# Design review: a minibinder for a calcineurin-like phosphoesterase

The target is a calcineurin-like phosphoesterase domain-containing protein from the Terrabacteria group.

Target sequence: MIFFTSDLHFGHENCIRLCNRPFSSIEEMDETLIENWNHKVTGKDTVYILGDLIYRSQKPPEEYLRRLRGKKHLILGNHDRGWIRSCQTEQFFESVNNLLYVADGKRQYTLCHYPMMSWPHIMRCYMVFGHIHGNTDADYWPLIQANERMLNAGVDVNHFEPVTFEEMEANNLLHKGQSKSGLEVQP

Starting binder: GKKRFSDPEVRLYEKILKLILEFVDKNDDDEDEIEIEVDFPEDVELNEIFIVGDNKLRKIKIKINKIKR

This is the structural model for those sequences.
Amino acid sequence: MIFFTSDLHFGHENCIRLCNRPFSSIEEMDETLIENWNHKVTGKDTVYILGDLIYRSQKPPEEYLRRLRGKKHLILGNHDRGWIRSCQTEQFFESVNNLLYVADGKRQYTLCHYPMMSWPHIMRCYMVFGHIHGNTDADYWPLIQANERMLNAGVDVNHFEPVTFEEMEANNLLHKGQSKSGLEVQP
Amino acid sequence: GKKRFSDPEVRLYEKILKLILEFVDKNDDDEDEIEIEVDFPEDVELNEIFIVGDNKLRKIKIKINKIKR
């Protein structure tokens, strides 16, 4: 089975406050994220990680990575560049890329940490991203909100667990429908 | 546009993204538009992309310098 996730921010205490995550500590957050991952992901499953996996942690990256099941592909985010240098990534990841194009027999995906408003094969391909967490207040939000093929894989939009395409699509539809348009045009 | 088996469009995006990430990590400027030059051995029509970096939308204007392999 194929899963998507993003922006876990393992070890990042300030992320709890900044993203309004429902955890009382780094320890609770990290353990919950690992438990949710391993409840859904088995060793034969594939997980695409749209970046910002670990940030500002006091622990070695291996303490998180060894506990995460599945065949993992990392798409690099802006916070991954630090910890990745001190890690034997070939031990934990099937690939590490800035951008990845994949097909699963049903759909095609462009995987990038950063939302893009145009991408390779735009007419047949989903844009899967992270980076923006649950933010709906930015000037670019109406563009993302209006495009059903742009899908946020971030845990903040996906109930703090890895998701299938169908789950991600449903979660994004709800997230886009619960926010008002970011445009300033009011009667 | 007619697409073929090889995907130079994906490879061009990968190259562009690598360049953009260097700018995103280094600059405090408020410019919404960034111009880059890219050496690329294949014919791809791509003049601009729009990408969310540093919590705002950036327009990346692309000048492709065709090179030989």

All structures and binding effects described here are predicted by computation; none has been measured in a laboratory.

## 1. E31P

Binder Glu31 lies in a loop and makes no lasting contact with the target. With proline there, the modelled interaction gets stronger, and this mutant becomes the running best.

Pro31 does not engage the target either. Elsewhere, binder Leu57 gains contact with target Tyr140, while binder Leu17 leaves target Cys112. Proline restricts the backbone and may steady the loop, but the contacts alone do not explain the gain.

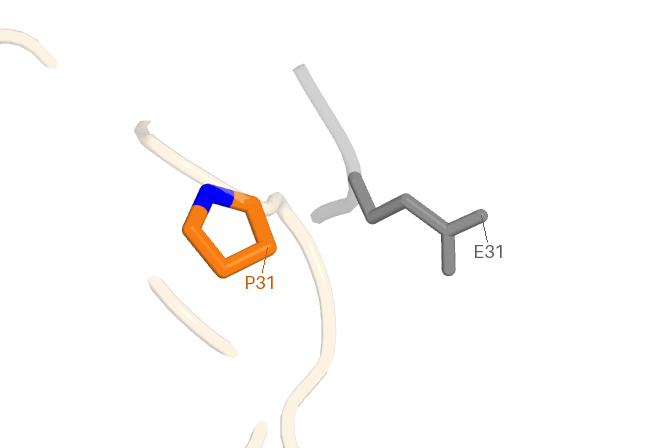
E31P, with no target residue near enough to draw; close-ups show old side chains in gray, new ones in orange and target residues in blue. Only one of the repeated predictions is pictured each time, with dashes for its possible hydrogen bonds; a bond that most other predictions lack is treated as absent in the text.

## 2. V10L/E14W/I49Q

In the binder's first helix, Val10 rests against target Tyr101 and Pro120, and Glu14 against target Leu99. Ile49, in its second strand, only grazes target Ser118. The mutant is expected to be a far weaker binder and is dropped.

No reliable bound arrangement emerges. Enlarging two side chains on the same helical face may crowd the interface, and glutamine may support the binder's fold less well than isoleucine. These effects cannot be separated.

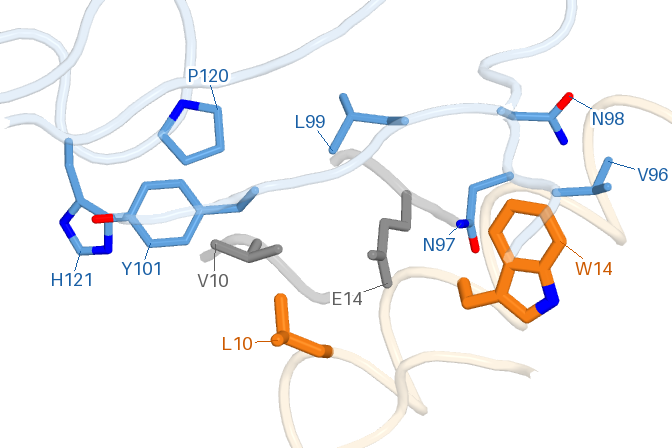
V10L and E14W, overlaid on the earlier pose, near target Asn98, Leu99, Tyr101 and Pro120.

## 3. L17H/D25Q/F50W

Binder Leu17 sits against target Asn98 and Leu99, and binder Asp25 forms a salt bridge with target Arg81. Binder Phe50 pairs its backbone with target Met117 and also lies against that residue. Together the swaps are predicted to be damaging, so the running best stands.

His17 keeps both neighbours and hydrogen-bonds to the Asn98 backbone, Trp50 retains the Met117 contacts, and binder Leu57 adds a backbone hydrogen bond with target Asp139. Neutral Gln25, however, hardly reaches Arg81. Losing the charge pair, or putting a polar ring beside Leu99, may outweigh the new bonds.

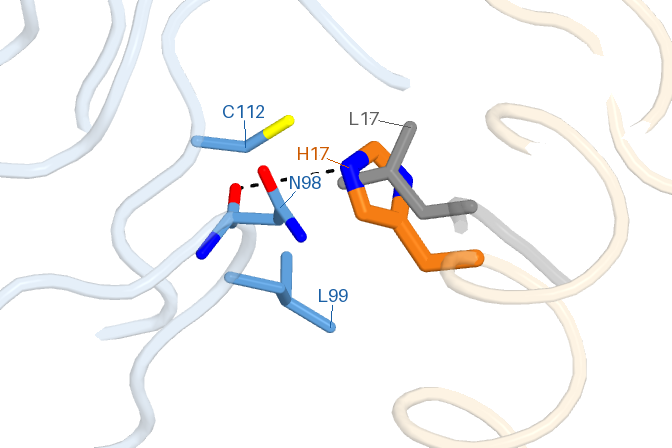
L17H beside target Asn98, Leu99 and Cys112.

## 4. F5E/V10A/E14Q

The binder's loop residue Phe5 touches target Tyr101. Its Val10 meets target Tyr101 and Pro120, and its Glu14 meets target Leu99. The combination is predicted to be tolerated, with no clear gain, and is not kept.

Glu5 and Ala10 preserve their predecessors' contacts, and binder Asp7 joins them at Tyr101. Gln14 stays against Leu99 and hydrogen-bonds to its backbone. Position 10 appears able to manage with a smaller side chain, although the other swaps could be masking a cost.

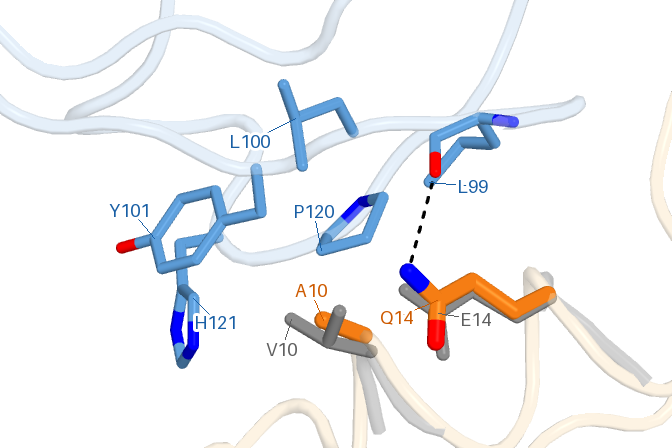
V10A and E14Q near target Leu99, Tyr101 and Pro120.

## 5. E14D/L21R/I51L

Binder Glu14 leans on target Leu99, binder Leu21 on target Asn98 and Tyr114, and binder Ile51 on target Tyr114 and Met116. The modelled interaction gets weaker, and the swaps are discarded.

Asp14 hydrogen-bonds to the backbone of Asn98 and Leu99, and Arg21 to Asn98, but both give up their packing. Leu51 keeps only Met116. Binder Leu17 regains target Cys112, while binder Tyr13 loses target Ser118. With neither position 21 nor 51 now covering Tyr114, the likely problem is that exposed hydrogen bonds, which compete with water, poorly replace nonpolar contact.

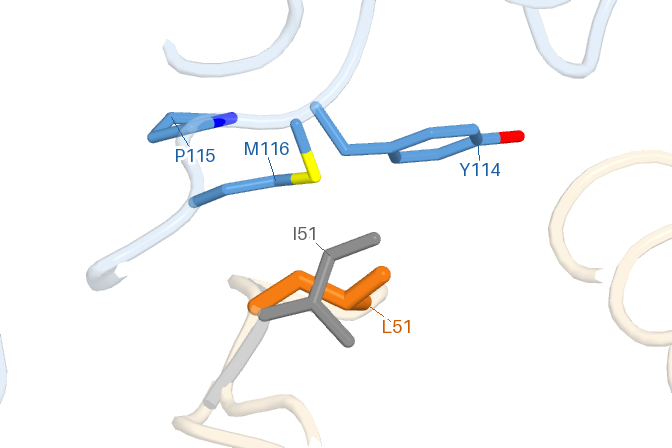
I51L beside target Tyr114, Pro115 and Met116.

## 6. E14K/F50L/G53I

Binder Glu14 contacts target Leu99. In the second strand, binder Phe50 packs and pairs backbones with target Met117, while binder Gly53 makes a backbone hydrogen bond to target His131. This set is predicted to be advantageous, and all three swaps join E31P in the running best.

Lys14 and Leu50 keep the old contacts, and Ile53 adds a side chain against target Tyr114. The backbone bond to His131 passes to binder Asp54. Binder Asn55 now hydrogen-bonds to target Asn135, and binder Glu9 to the backbone of target His121, although binder Leu57 leaves Met117. Fuller burial of Tyr114 is a plausible reason for the gain, but no swap can take the credit alone.

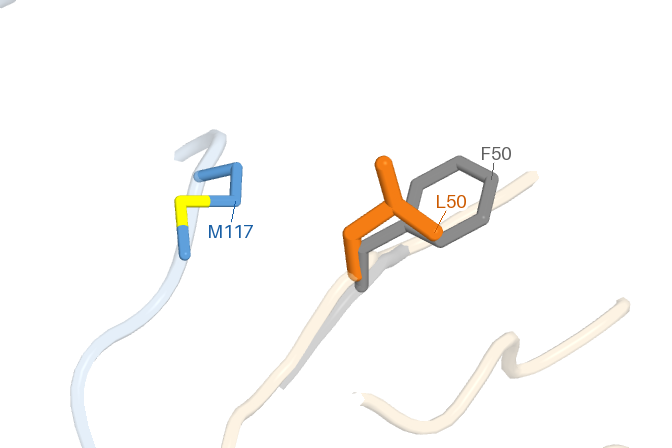
F50L next to target Met117.

## 7. G1M/K3F/I49L

Gly1 and Lys3, in the binder's opening loop, have no persistent target partners, and its Ile49 just brushes target Met116 and Ser118. The modelled interaction is essentially unchanged, so the running best stays.

Met1 skims target Tyr48 and Ala103, Phe3 finds no partner, and Leu49 settles against Met116. These contacts at the margin seem to add little.

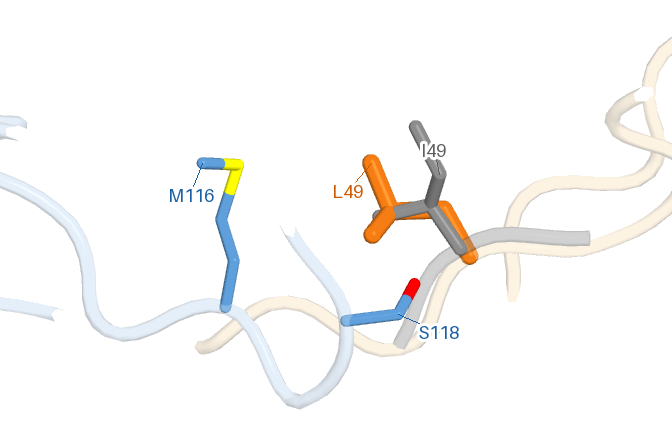
I49L near target Met116 and Ser118.

## 8. Y13H/E48L/I51E

Binder Tyr13 nestles among target Met116, Ser118, Trp119 and Pro120. Binder Glu48 has only a glancing contact with Ser118, while binder Ile51 lies on target Tyr114 and Met116. A much weaker binder is expected, and the mutant is set aside.

Its position on the target cannot be predicted with confidence. Histidine offers a smaller, more polar ring, and glutamate brings a charge to a largely nonpolar patch. Either could disrupt the centre of the interface, though neither is isolated here.

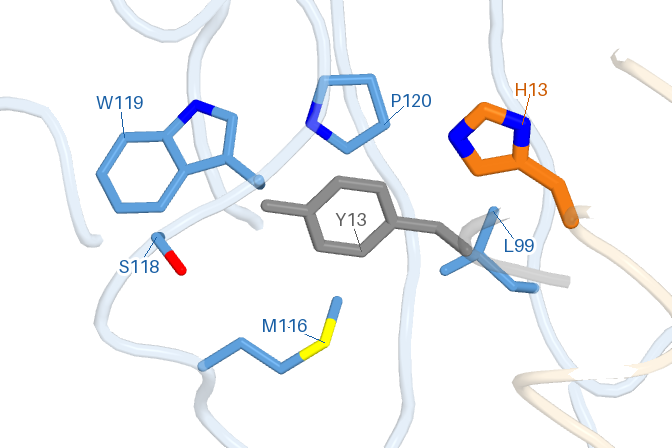
Y13H, overlaid on the earlier pose, among target Met116, Ser118, Trp119 and Pro120.

## 9. E9M/Y13F/K56A

Binder Glu9 rests on target Pro120 and hydrogen-bonds to the backbone of target His121. Binder Tyr13 contacts target Met116, Ser118, Trp119 and Pro120, and binder Lys56 lightly touches target Tyr140. These swaps are predicted to be severely damaging and are not adopted.

There is no dependable pose to inspect. Methionine cannot reproduce the Glu9 hydrogen bond, and phenylalanine lacks tyrosine's hydroxyl. Since Tyr13 shows no hydrogen bond to the target and three residues change, this does not establish that the hydroxyl is needed.

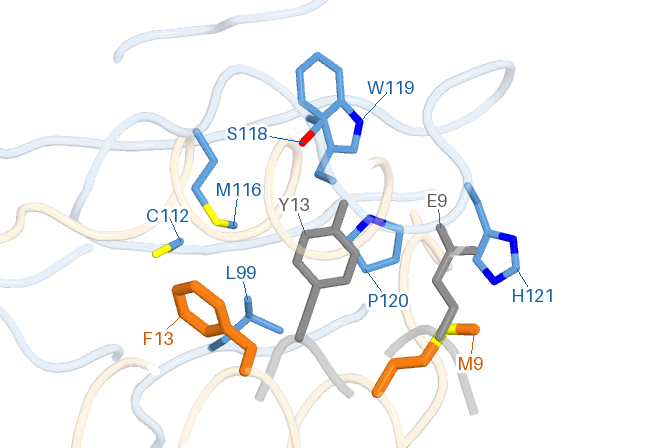
Y13F and E9M, overlaid on the earlier pose, near target Met116, Trp119, Pro120 and His121.

## 10. L17I/E48M/L50F

Binder Leu17 touches target Asn98 and Leu99, binder Glu48 grazes target Ser118, and binder Leu50 packs and pairs with target Met117. The mutant is expected to bind about as well as the running best, which is retained.

Ile17 shifts to target Met116, Met48 remains marginal, and Phe50 holds the same contacts as leucine. Binder Leu57 returns to Met117, while binder Asn55 loses its bond to target Asn135. Restoring phenylalanine with no evident net cost suggests that F50L was not the main source of the gain in mutant 6.

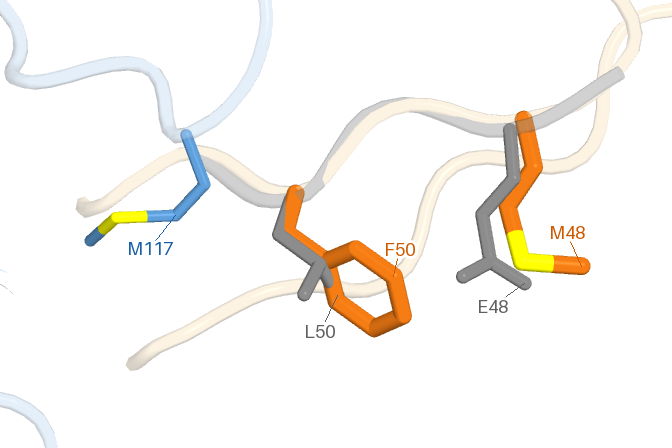
L50F and E48M, with target Met117.

## 11. K3F

Binder Lys3, which has no regular contact with the target, is now swapped alone. The change is predicted to be tolerated but brings no benefit, and is not carried forward.

As in mutant 7, Phe3 stays off the target. An aromatic ring probably gains nothing without a surface to bury against.

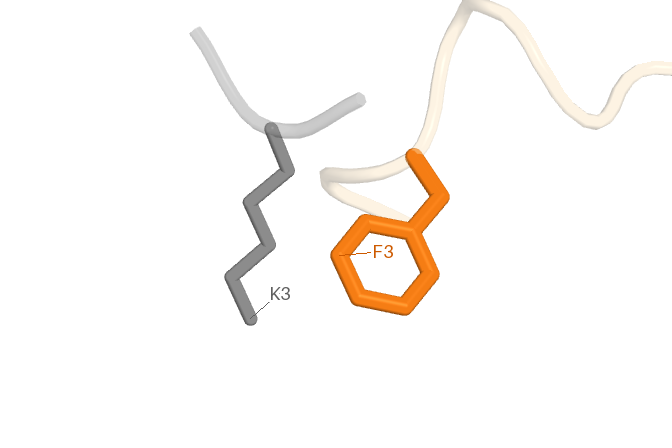
K3F, with the old binder overlaid on the new pose and no target residue near enough to draw.

## 12. L50V

Binder Leu50 meets target Met117 through both packing and backbone hydrogen bonding. With valine, the modelled interaction gets far weaker, so leucine stays.

No convincing complex is predicted. Valine generally suits strands, so its short reach is the likelier fault. Leucine, phenylalanine and tryptophan all extend further, and all maintain the Met117 contacts.

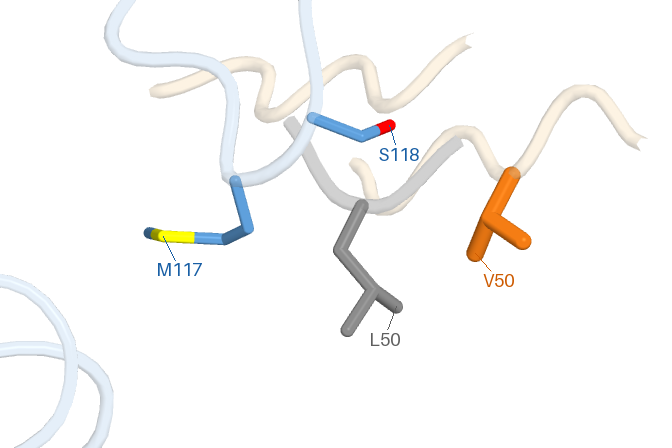
L50V, overlaid on the earlier pose, beside target Met117 and Ser118.

## 13. L57K

Leu57, in the binder's third strand, lies against target Tyr140. Lysine here is predicted to be highly damaging, and the running best keeps leucine.

The bound arrangement becomes uncertain. A charged group may be costly to bury against Tyr140, or leucine may also help hold the binder's own strands in place.

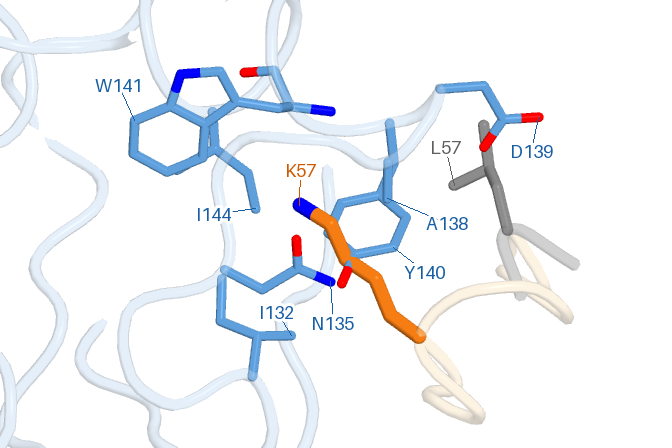
L57K, overlaid on the earlier pose, near target Ile132, Asn135, Asp139 and Tyr140.

## 14. Y13G

This swap removes the binder's Tyr13 side chain, which spans target Met116, Ser118, Trp119 and Pro120. The result is expected to be a much weaker binder and is discarded.

It has no trustworthy pose. Glycine would leave that surface uncovered and may also loosen the helix. This single swap shows that position 13 matters in the predictions, consistent with mutants 8 and 9.

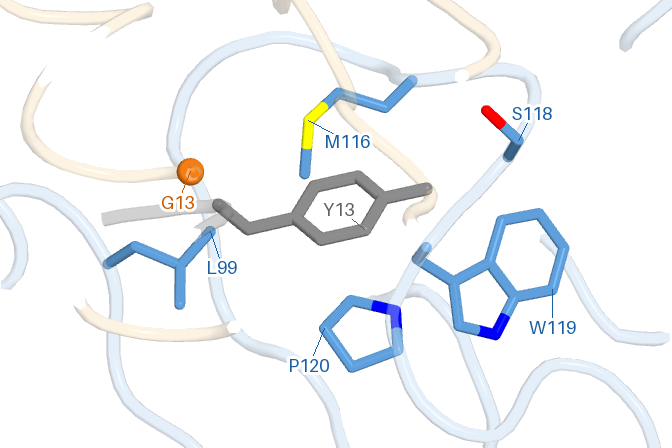
Y13G, overlaid on the earlier pose, among target Met116, Ser118, Trp119 and Pro120.

## 15. L21K

Binder Leu21, in the first helix, rests on target Tyr114. The modelled interaction gets weaker with lysine, and the swap is not kept.

Lys21 still lies against Tyr114 and also hydrogen-bonds to it. Binder Lys14 adds a backbone hydrogen bond with target Asn98, and binder Leu17 regains target Cys112. The extra contacts do not explain the decline. The cost of stripping water from a charge might, which would also fit Arg21 in mutant 5.

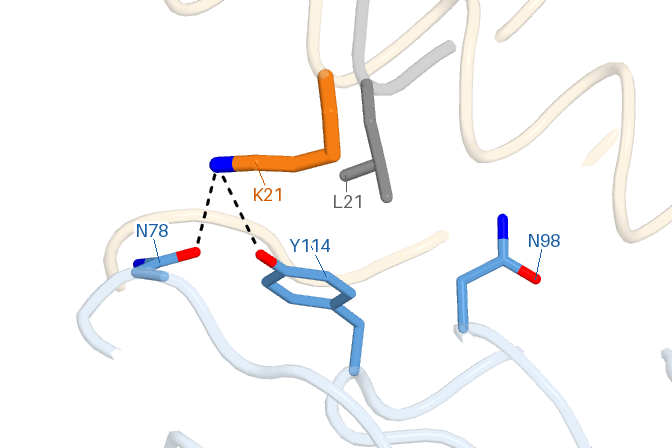
L21K near target Asn78, Asn98 and Tyr114.

## 16. E9D

Binder Glu9 lies on target Pro120 and hydrogen-bonds to the backbone of target His121. Shortening it to aspartate is predicted to be damaging, so glutamate remains.

Asp9 scarcely touches either residue, and renewed contact between binder Leu57 and target Met117 does not compensate. Because the charge is unchanged, reach appears to be what counts.

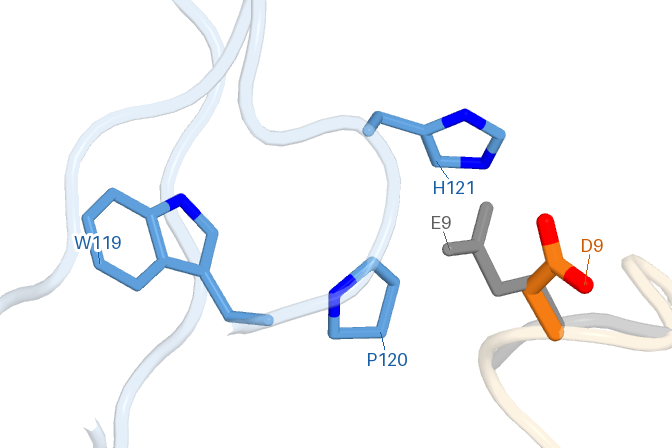
E9D beside target Trp119, Pro120 and His121.

## The best design and what the target favors

Mutant 6 is the best overall, carrying E14K/E31P/F50L/G53I. It is expected to be a far stronger binder than the starting design, and its interface is predicted with confidence.

Final binder: GKKRFSDPEVRLYKKILKLILEFVDKNDDDPDEIEIEVDFPEDVELNEILIVIDNKLRKIKIKINKIKR

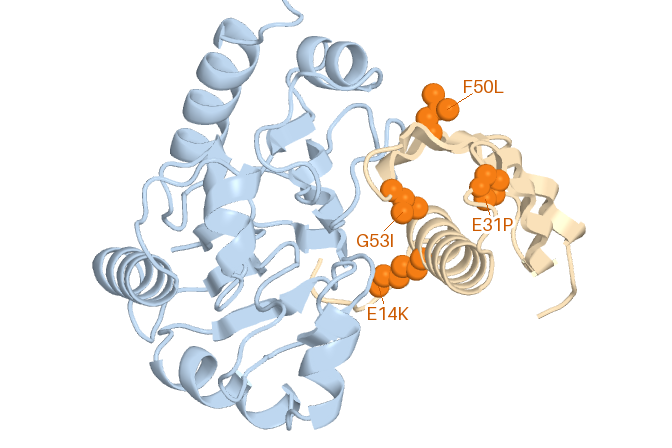
The final complex, with the target in pale blue, the binder in pale orange and the side chains changed from the start as orange spheres.

The predictions favor a helix and a strand gripping the target's stretch from Tyr114 to His121. On the binder's helix, they favor tyrosine at 13 over target Met116 to Pro120, glutamate at 9 to reach the His121 backbone, and leucine at 21 against Tyr114. Nonpolar residues at binder positions 10 and 17 cover target Tyr101 and Leu99, and a long side chain at 14 also reaches Leu99.

On the strand, binder positions 50 and 52 pair backbones with target Met117 and Pro115. Leucine or phenylalanine suits 50, and the best design has isoleucines at 51 and 53 against Tyr114. Binder Val52 and Leu57 cover target Tyr140, with binder Asp54 and Asn55 adding hydrogen bonds nearby. Proline at 31 is favored despite making no contact.

The predictions argue against shortening binder positions 9, 13 or 50 and against lysine at 21 or 57. Evidence from combined swaps also cautions against bulk at 10 and 14, or a charge at 51. Hydrophobic additions at the binder's N-terminus offer no modelled gain, and extra hydrogen bonds do not appear to repay lost nonpolar packing.